# Shaping a minibinder against the nitrite reductase small subunit NirD

This site on NirD, the small subunit of nitrite reductase, posed a problem of mixed chemistry. Exposed nonpolar side chains lay among acidic and basic ones, beside strands with accessible backbone groups. A 66-residue minibinder had to cover the greasy surface without leaving buried polar groups unpaired.

Target sequence: MSTQFAEETLEETLSFAPVCRSEELEPGWGEALLLEGAQLALFRTDADTFYATSHHCPTSSAKVMARGILGDTVVEGQAVATVACPLHKEVYRLDTGACLNADSPALPVHKMMEVEGQLWMEQIK

Starting binder sequence: SPPPPLLLAIEADEDFLKEIMKHPKEIGEAYAEQQGDDGSSDEILMELIRELLERMERYRERRRRR

A model of the two together, with the target as the first chain:
């Protein structure tokens, strides 16, 4: 299967859009991104693990999540990657967006995939 | 076709610096926690600000070269 057919499948069948090259993301940092009119935060937590969230903090609406504090915790015996809002330390799991330490709305999250160094994100409805 | 995604690295750092100016103690304390020591949150905040300014300059240089 050619690269063109794989890209068509991601866009048309699975509803994923191209984002950027994985090498454009520094491990341990977040980067803000404008995609389809939305401001998003992309995180690279290690060499091959990536997450996408809203750039807006759910509690304050401040555009700060790309500078959130990355971490991990244990939930039901499993390590879970997290990001904390730097303003008030709300901690969100990166896989679901659920807040772990406050009554906060969930942080919107989007699935990501890497294919041969190209990052893809599920399209925003 | 739609325009390619746009990294907002400079704009994000500018917006975060604005939040630091509004909430310096809270942000300094949040970052101090990751250090795991009794270091001054003011010193950690000043280092964070310096790093953000350096990152913004690196991104401005990349945009000029394009």
């Amino acid at each position: 299967m050619s690269t063109q057919f794989a890209e068509e499948t991601l866009e048309e069948t699975l509803s994923f859009a191209p984002v950027c090259r994985s090498e454009e993301l520094e491990p341990g940092w977040g980067e803000a991104l404008l995609l389809e009119g939305a401001q998003l935060a992309l995180f690279r937590t290690d060499a091959d693990t990536f997450y996408a969230t809203s750039h807006h903090c759910p509690t304050s609406s401040a555009k700060v999540m790309a500078r959130g504090i990355l971490g991990d915790t244990v939930v039901e015996g499993q390590a879970v990657a997290t990001v904390a809002c730097p303003l008030h330390k709300e901690v969100y799991r990166l896989d679901t967006g659920a807040c772990l330490n406050a009554d906060s709305p969930a942080l919107p999250v989007h699935k990501m995939m890497e294919v041969e160094g190209q990052l893809w994100m599920e399209q925003i409805k | 076709s739609p325009p390619p995604p746009l990294l907002l690295a400079i704009e994000a750092d500018e917006d975060f610096l604005k939040e630091i100016m509004k909430h310096p103690k809270e942000i300094g304390e949040a970052y101090a926690e990751q250090q795991g020591d009794d270091g001054s949150s003011d010193e950690i905040l000043m280092e964070l600000i310096r790093e953000l300014l350096e990152r913004m300059e690196r991104y401005r240089e990349r945009r000029r070269r394009r």

All structures and binding outcomes here were computational estimates, and none was measured. Each step changed the template, meaning the best design so far, and was compared with it.

1. L52D/R55T came out behind in the prediction. The binder's Leu52 and Arg55, in helix 3, had both rested on target Trp29, and Arg55 had formed salt bridges with target Glu26 and Glu31. The variant could not be placed reliably. Removing a positive charge and adding a negative one near two glutamates was probably unfavorable.

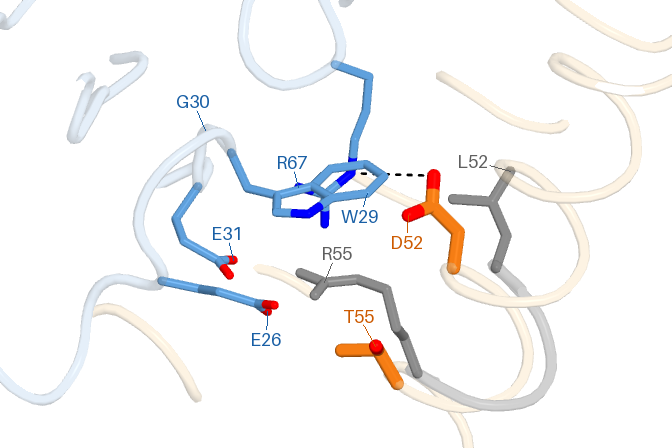
R55T and L52D near target Glu26, Trp29, Glu31 and Arg67, with old side chains gray, new ones orange and target residues blue. These views use one predicted model apiece and draw its polar contacts as dashes; the discussion ignores those that don't recur across predictions.

2. With D15K/Y31F/E33H, predicted affinity was lower, and no dependable complex emerged. The binder's Asp15 and Glu33 had paired with target Lys63 and Lys89, while its Tyr31 had hydrogen-bonded to the backbone of target Arg67. Both acids and the tyrosine hydroxyl disappeared together, so any of these losses could have mattered.

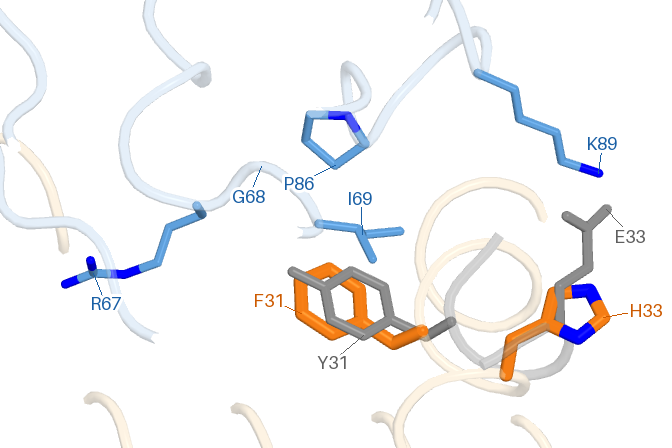
Y31F and E33H beside target Arg67, Ile69, Pro86 and Lys89.

3. P3I/Q34F improved predicted binding and became the template. In helix 2, binder Gln34 had only grazed target Ile69, whereas Phe34 lay against target Ile69, Ala84, Lys89 and Val91. Binder position 3 made no lasting contact in either form. The likelier contributor was therefore the aromatic ring, which suited this largely nonpolar patch, although it was never tested alone.

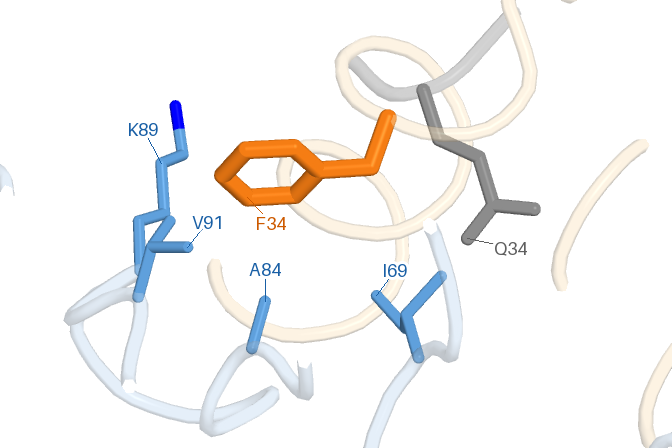
Q34F among target Ile69, Ala84, Lys89 and Val91, with the old binder laid onto the new pose.

4. L8Y/I20V came out ahead in the prediction, and both changes were kept. Like the leucine before it, binder Tyr8 covered target Ala32, Leu33 and Leu34, but it also hydrogen-bonded to target Gln39. Binder position 20 stayed off the interface. A ring with a polar tip may have suited this spot, even though the binder lost backbone hydrogen bonds to target Ala32 and Leu34.

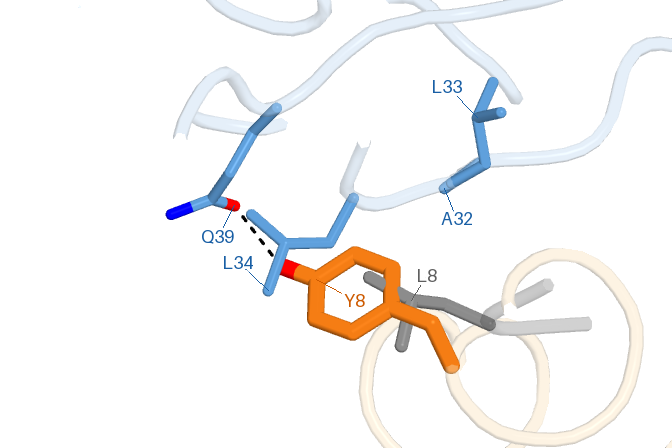
L8Y against target Ala32, Leu33, Leu34 and Gln39.

5. Predicted binding was greatly reduced by H23R/L48M/R58A. Binder His23 had leaned on target Leu87, binder Leu48 had skimmed target Trp29, and binder Arg58 had no regular partner. A long, charged arginine may have fitted poorly against the leucine, but the variant's placement was too uncertain to show this.

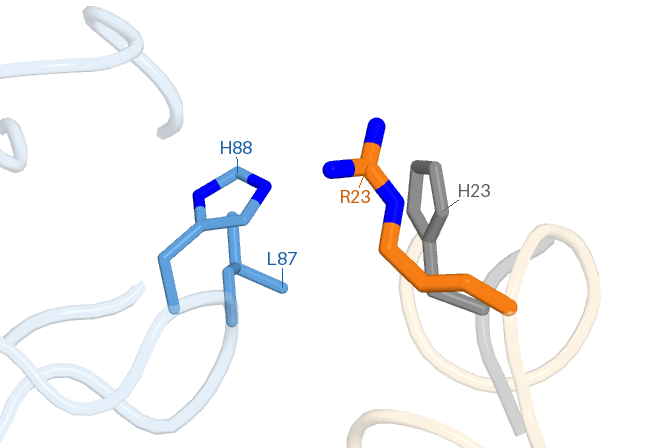
H23R next to target Leu87 and His88.

6. E51Y/L52A fell far behind in the prediction, with no trustworthy binding geometry. The binder's Glu51 had contacted target Trp29, and its Leu52 had contacted target Arg67. Any relief from removing an acid near target Glu26 was apparently outweighed, perhaps by the bulk of tyrosine or the short reach of alanine.

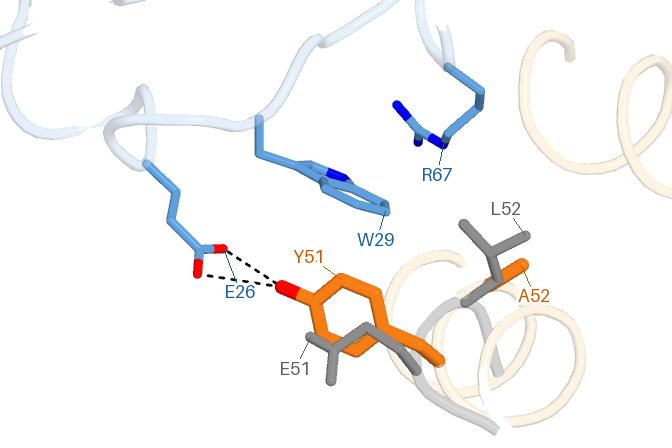
E51Y and L52A near target Glu26, Trp29 and Arg67.

7. For F16V/R62A, predicted affinity was much lower. In helix 1, binder Phe16 had spanned target Val64, Arg67 and Pro86, while binder Arg62 had made no consistent contact. The variant found no clear placement, plausibly because valine was too small to bridge those three residues.

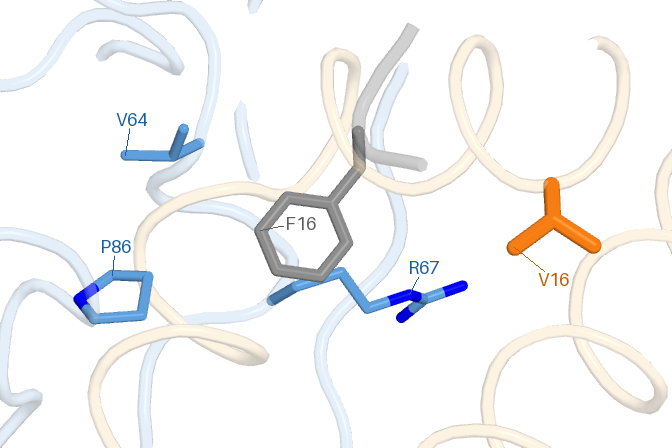
F16V with target Val64, Arg67 and Pro86, the variant laid onto the earlier design's pose.

8. P4S/L6H/R66Q raised predicted affinity and gave the new template. Binder Pro4 and Leu6 had hardly engaged NirD. Now Ser4 hydrogen-bonded to target Glu24 and the backbone of target Val19, and touched target Cys20. Binder His6 nestled against target Val19, Leu33 and Leu35, bonding to the backbone of target Leu34 through both main chain and side chain. Binder Tyr8 regained its backbone bond to target Ala32, while binder Gln66 remained unengaged. Replacing a rigid proline and adding polar groups probably helped the loop pair with the target's strands.

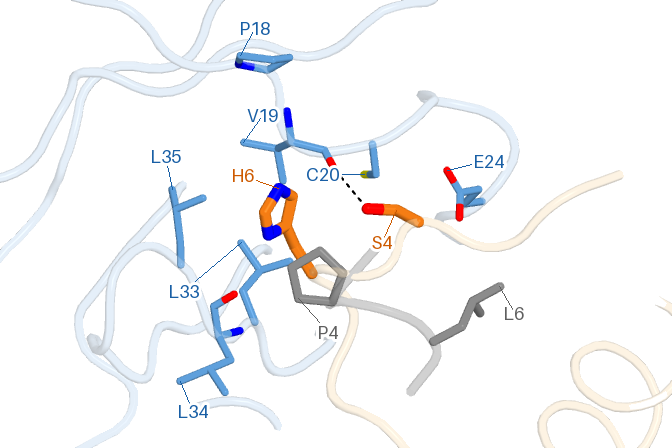
L6H and P4S along target Val19, Cys20, Glu24 and Leu33 to Leu35, with the old binder laid onto the new pose.

9. H6M/E19D/A30D sharply reduced predicted binding. Binder Met6 kept none of the histidine's contacts, and the shorter binder Asp19 scarcely reached target Val64. Binder Asp30 gained a salt bridge to target Lys89, but this apparently could not make up for the losses.

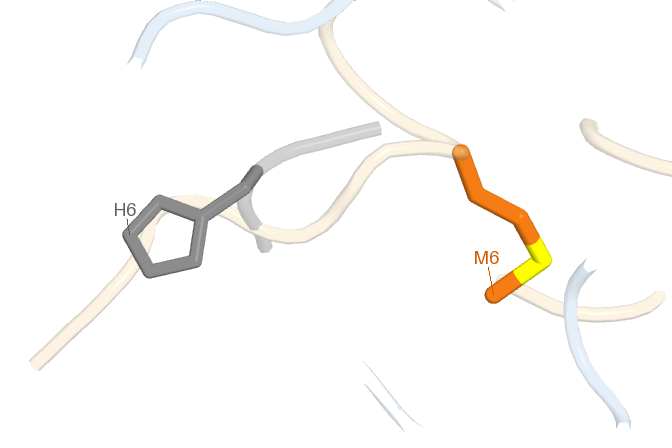
H6M, with the old binder laid onto the new pose and no target residue near enough to draw.

10. S4P/H6I finished behind the template in the prediction. Binder Pro4 touched target Glu24 but lost the serine's hydrogen bonds, and binder Ile6 had no stable contact. Proline has neither a hydroxyl nor a backbone NH, and isoleucine's side chain cannot hydrogen-bond, which may explain the looser loop.

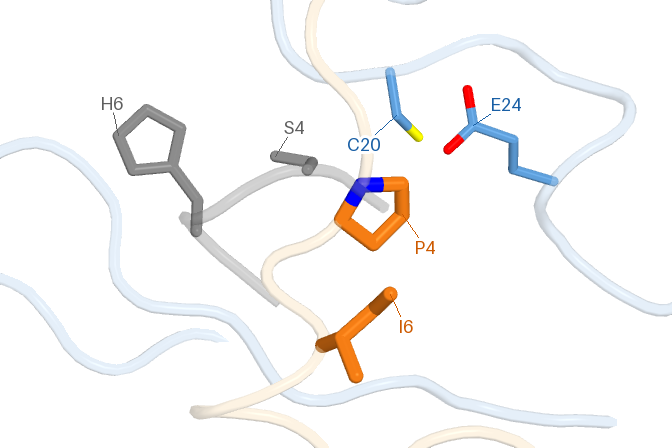
H6I and S4P near target Cys20 and Glu24, with the old binder laid onto the new pose.

11. Predicted affinity was far lower with S4N/E51S. Binder Asn4 merely brushed target Glu24, and binder Ser51 retained little contact with target Trp29. Polarity alone seemed insufficient at position 4, but two separate regions had loosened at once and their effects could not be separated.

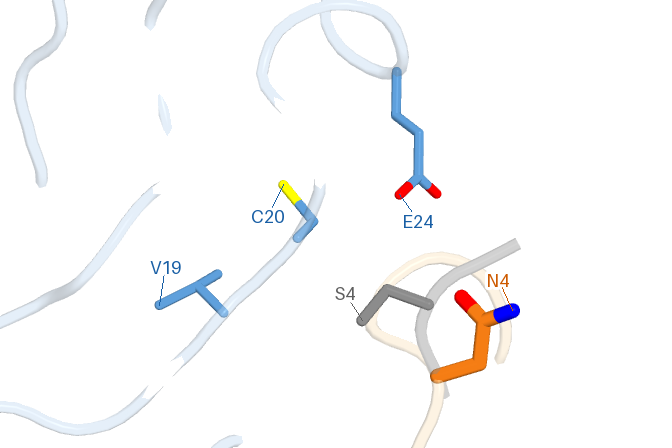
S4N beside target Val19, Cys20 and Glu24.

12. S4P/H6K/L52T came out far behind in the prediction. Binder Pro4 again lacked the serine's hydrogen bonds, and binder Lys6 kept only the main-chain bond to target Leu34. Binder Thr52 lost the leucine's contact with target Arg67. The decline probably reflected losses in both the loop and helix 3.

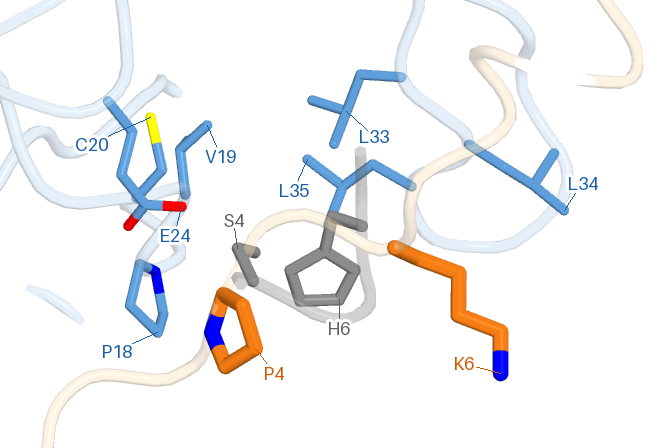
H6K and S4P with target Val19, Glu24 and Leu33 to Leu35.

13. L52K/R55L greatly lowered predicted affinity and left the binding geometry unresolved. Binder Leu52 had lain against target Arg67, where lysine would bring like charges together. Leucine at binder position 55 could not reproduce the arginine's salt bridges to target Glu26 and Glu31. Either mismatch could have been responsible.

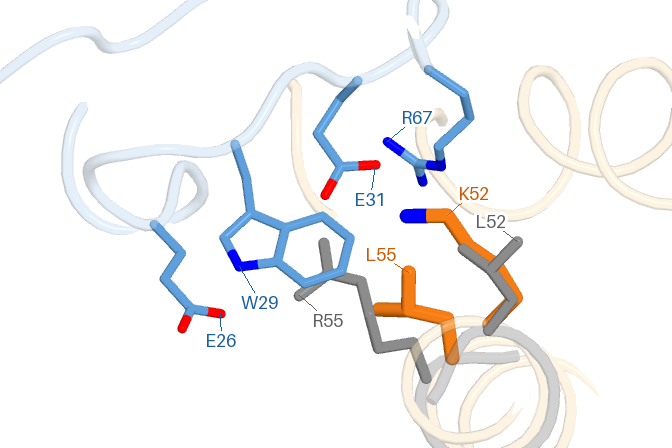
R55L and L52K near target Glu26, Trp29, Glu31 and Arg67, the variant laid onto the earlier design's pose.

14. After A12I/F16M/R55Y, predicted binding was much reduced, and no reliable complex was obtained. Binder Ala12 had lightly touched target Ala32 and His55, so isoleucine may have crowded them. The binder also gave up the Phe16 ring and the Arg55 charge. Tyrosine might stack on target Trp29, but could not form salt bridges with the nearby glutamates.

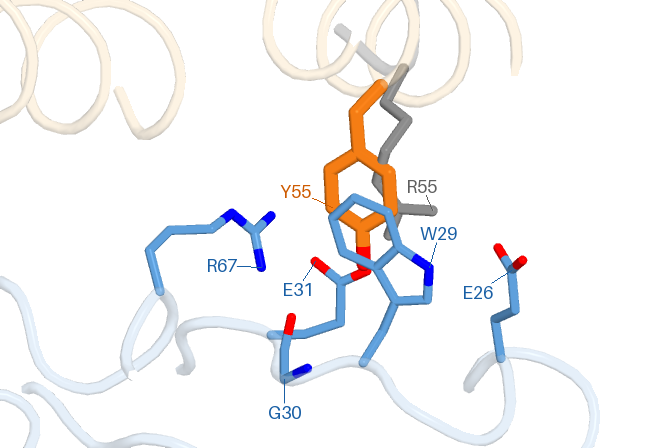
R55Y near target Glu26, Trp29, Glu31 and Arg67, the variant laid onto the earlier design's pose.

15. D15E/Q35E landed far behind in the prediction. Binder Glu15 reached target Lys63 better than aspartate had, and binder position 35 remained at the fringe of target Ile69. Elsewhere, the binder's His23 lost target Leu87, and its Ile27 and Ala30 lost target Pro86. That lost packing may have mattered, since contacts at the changed positions did not explain the result.

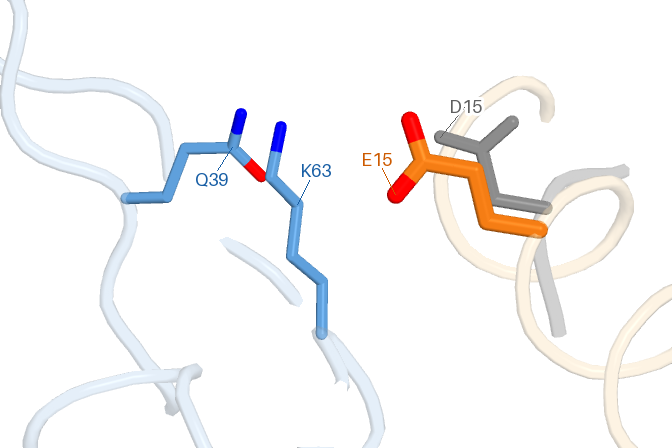
D15E with target Gln39 and Lys63.

16. Predicted affinity was higher for D15E/E19I/L53K, and all three changes were carried forward. Binder Ile19 sat against target Val64, as glutamate had, and binder Tyr31 gained contact with target Pro86. The binder's Glu15 only grazed target Lys63, and its Lys53 stayed clear of the interface. Because D15E had also appeared in step 15, the nonpolar match between isoleucine and valine was the more plausible explanation, though unproven.

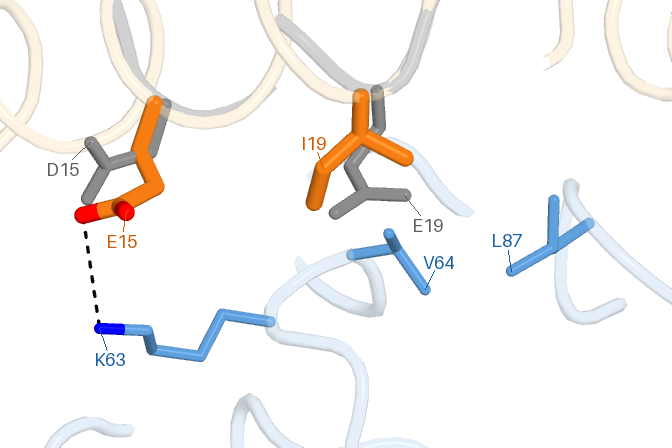
E19I and D15E beside target Lys63, Val64 and Leu87.

17. H6L/Y31F reduced predicted binding steeply, and the variant could not be positioned with confidence. The side chains of binder His6 and Tyr31 had hydrogen-bonded to the target backbone at Leu34 and Arg67, respectively. Both replacements offered similar bulk without the polar group, suggesting that at least one of those bonds mattered.

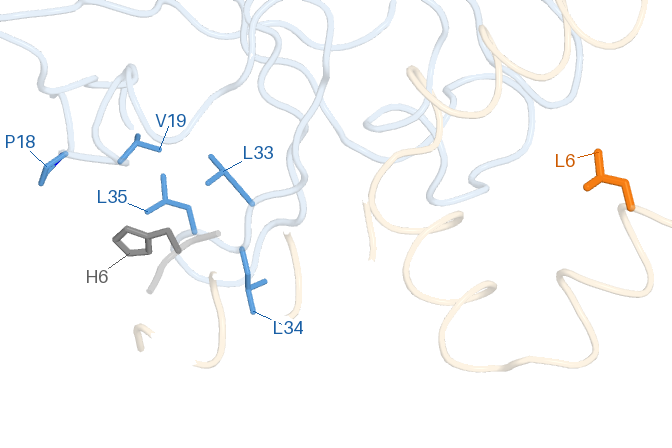
H6L near target Val19 and Leu33 to Leu35, the variant laid onto the earlier design's pose.

18. Y8R/E26M/Y31V gave a much lower predicted affinity and no convincing complex. Binder Tyr8 had covered target Ala32 to Leu34 and Gln39, and binder Tyr31 had engaged target Arg67, Ile69 and Pro86. The binder's own Glu26 had been peripheral, so losing the two rings was the likelier cause.

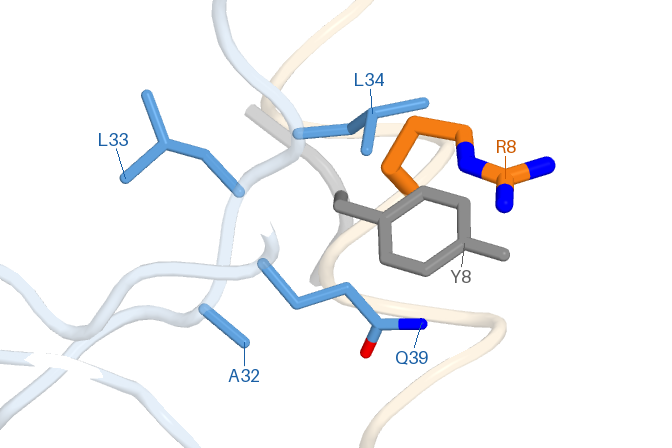
Y8R against target Ala32, Leu33, Leu34 and Gln39.

The best design was the template from step 16, which carried P3I/P4S/L6H/L8Y/D15E/E19I/I20V/Q34F/L53K/R66Q. It came out far ahead of the starting binder in the prediction, with a confidently modelled interface.

Final binder sequence: SPISPHLYAIEADEEFLKIVMKHPKEIGEAYAEFQGDDGSSDEILMELIRELKERMERYRERRRRQ

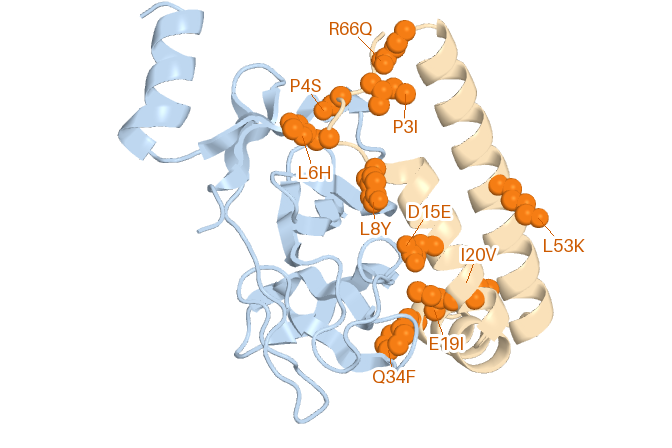
The whole final complex, with the target pale blue, the binder pale orange and side chains that differ from the start shown as orange spheres.

The predictions favored a binder that combined hydrogen bonds to NirD's backbone with broad nonpolar cover. Near the binder's N-terminus, this meant a small hydroxyl-bearing Ser4, a His6 able both to pack and to hydrogen-bond, and an aromatic Tyr8 over target Ala32 to Leu34. In the helices, it meant binder Phe16 and Ile19 around target Val64, binder Tyr31 bonded to the backbone of target Arg67, and binder Phe34 on the patch around target Ile69 and Val91. The binder's His23, Ile27 and Ala30 covered target Pro86 and Leu87, while its Glu51 and Leu52 lay against target Trp29.

The favored designs also matched charges, pairing binder Asp13 with target Arg67, binder Glu33 with target Lys89, and binder Arg55 with target Glu26 and Glu31. The predictions disfavored variants that replaced the binder's Ser4 or His6, removed its interface rings or the Tyr31 hydroxyl, made position 52 small or polar, or took the positive charge from position 55. Because every step combined changes, these preferences remained inferences about the individual positions.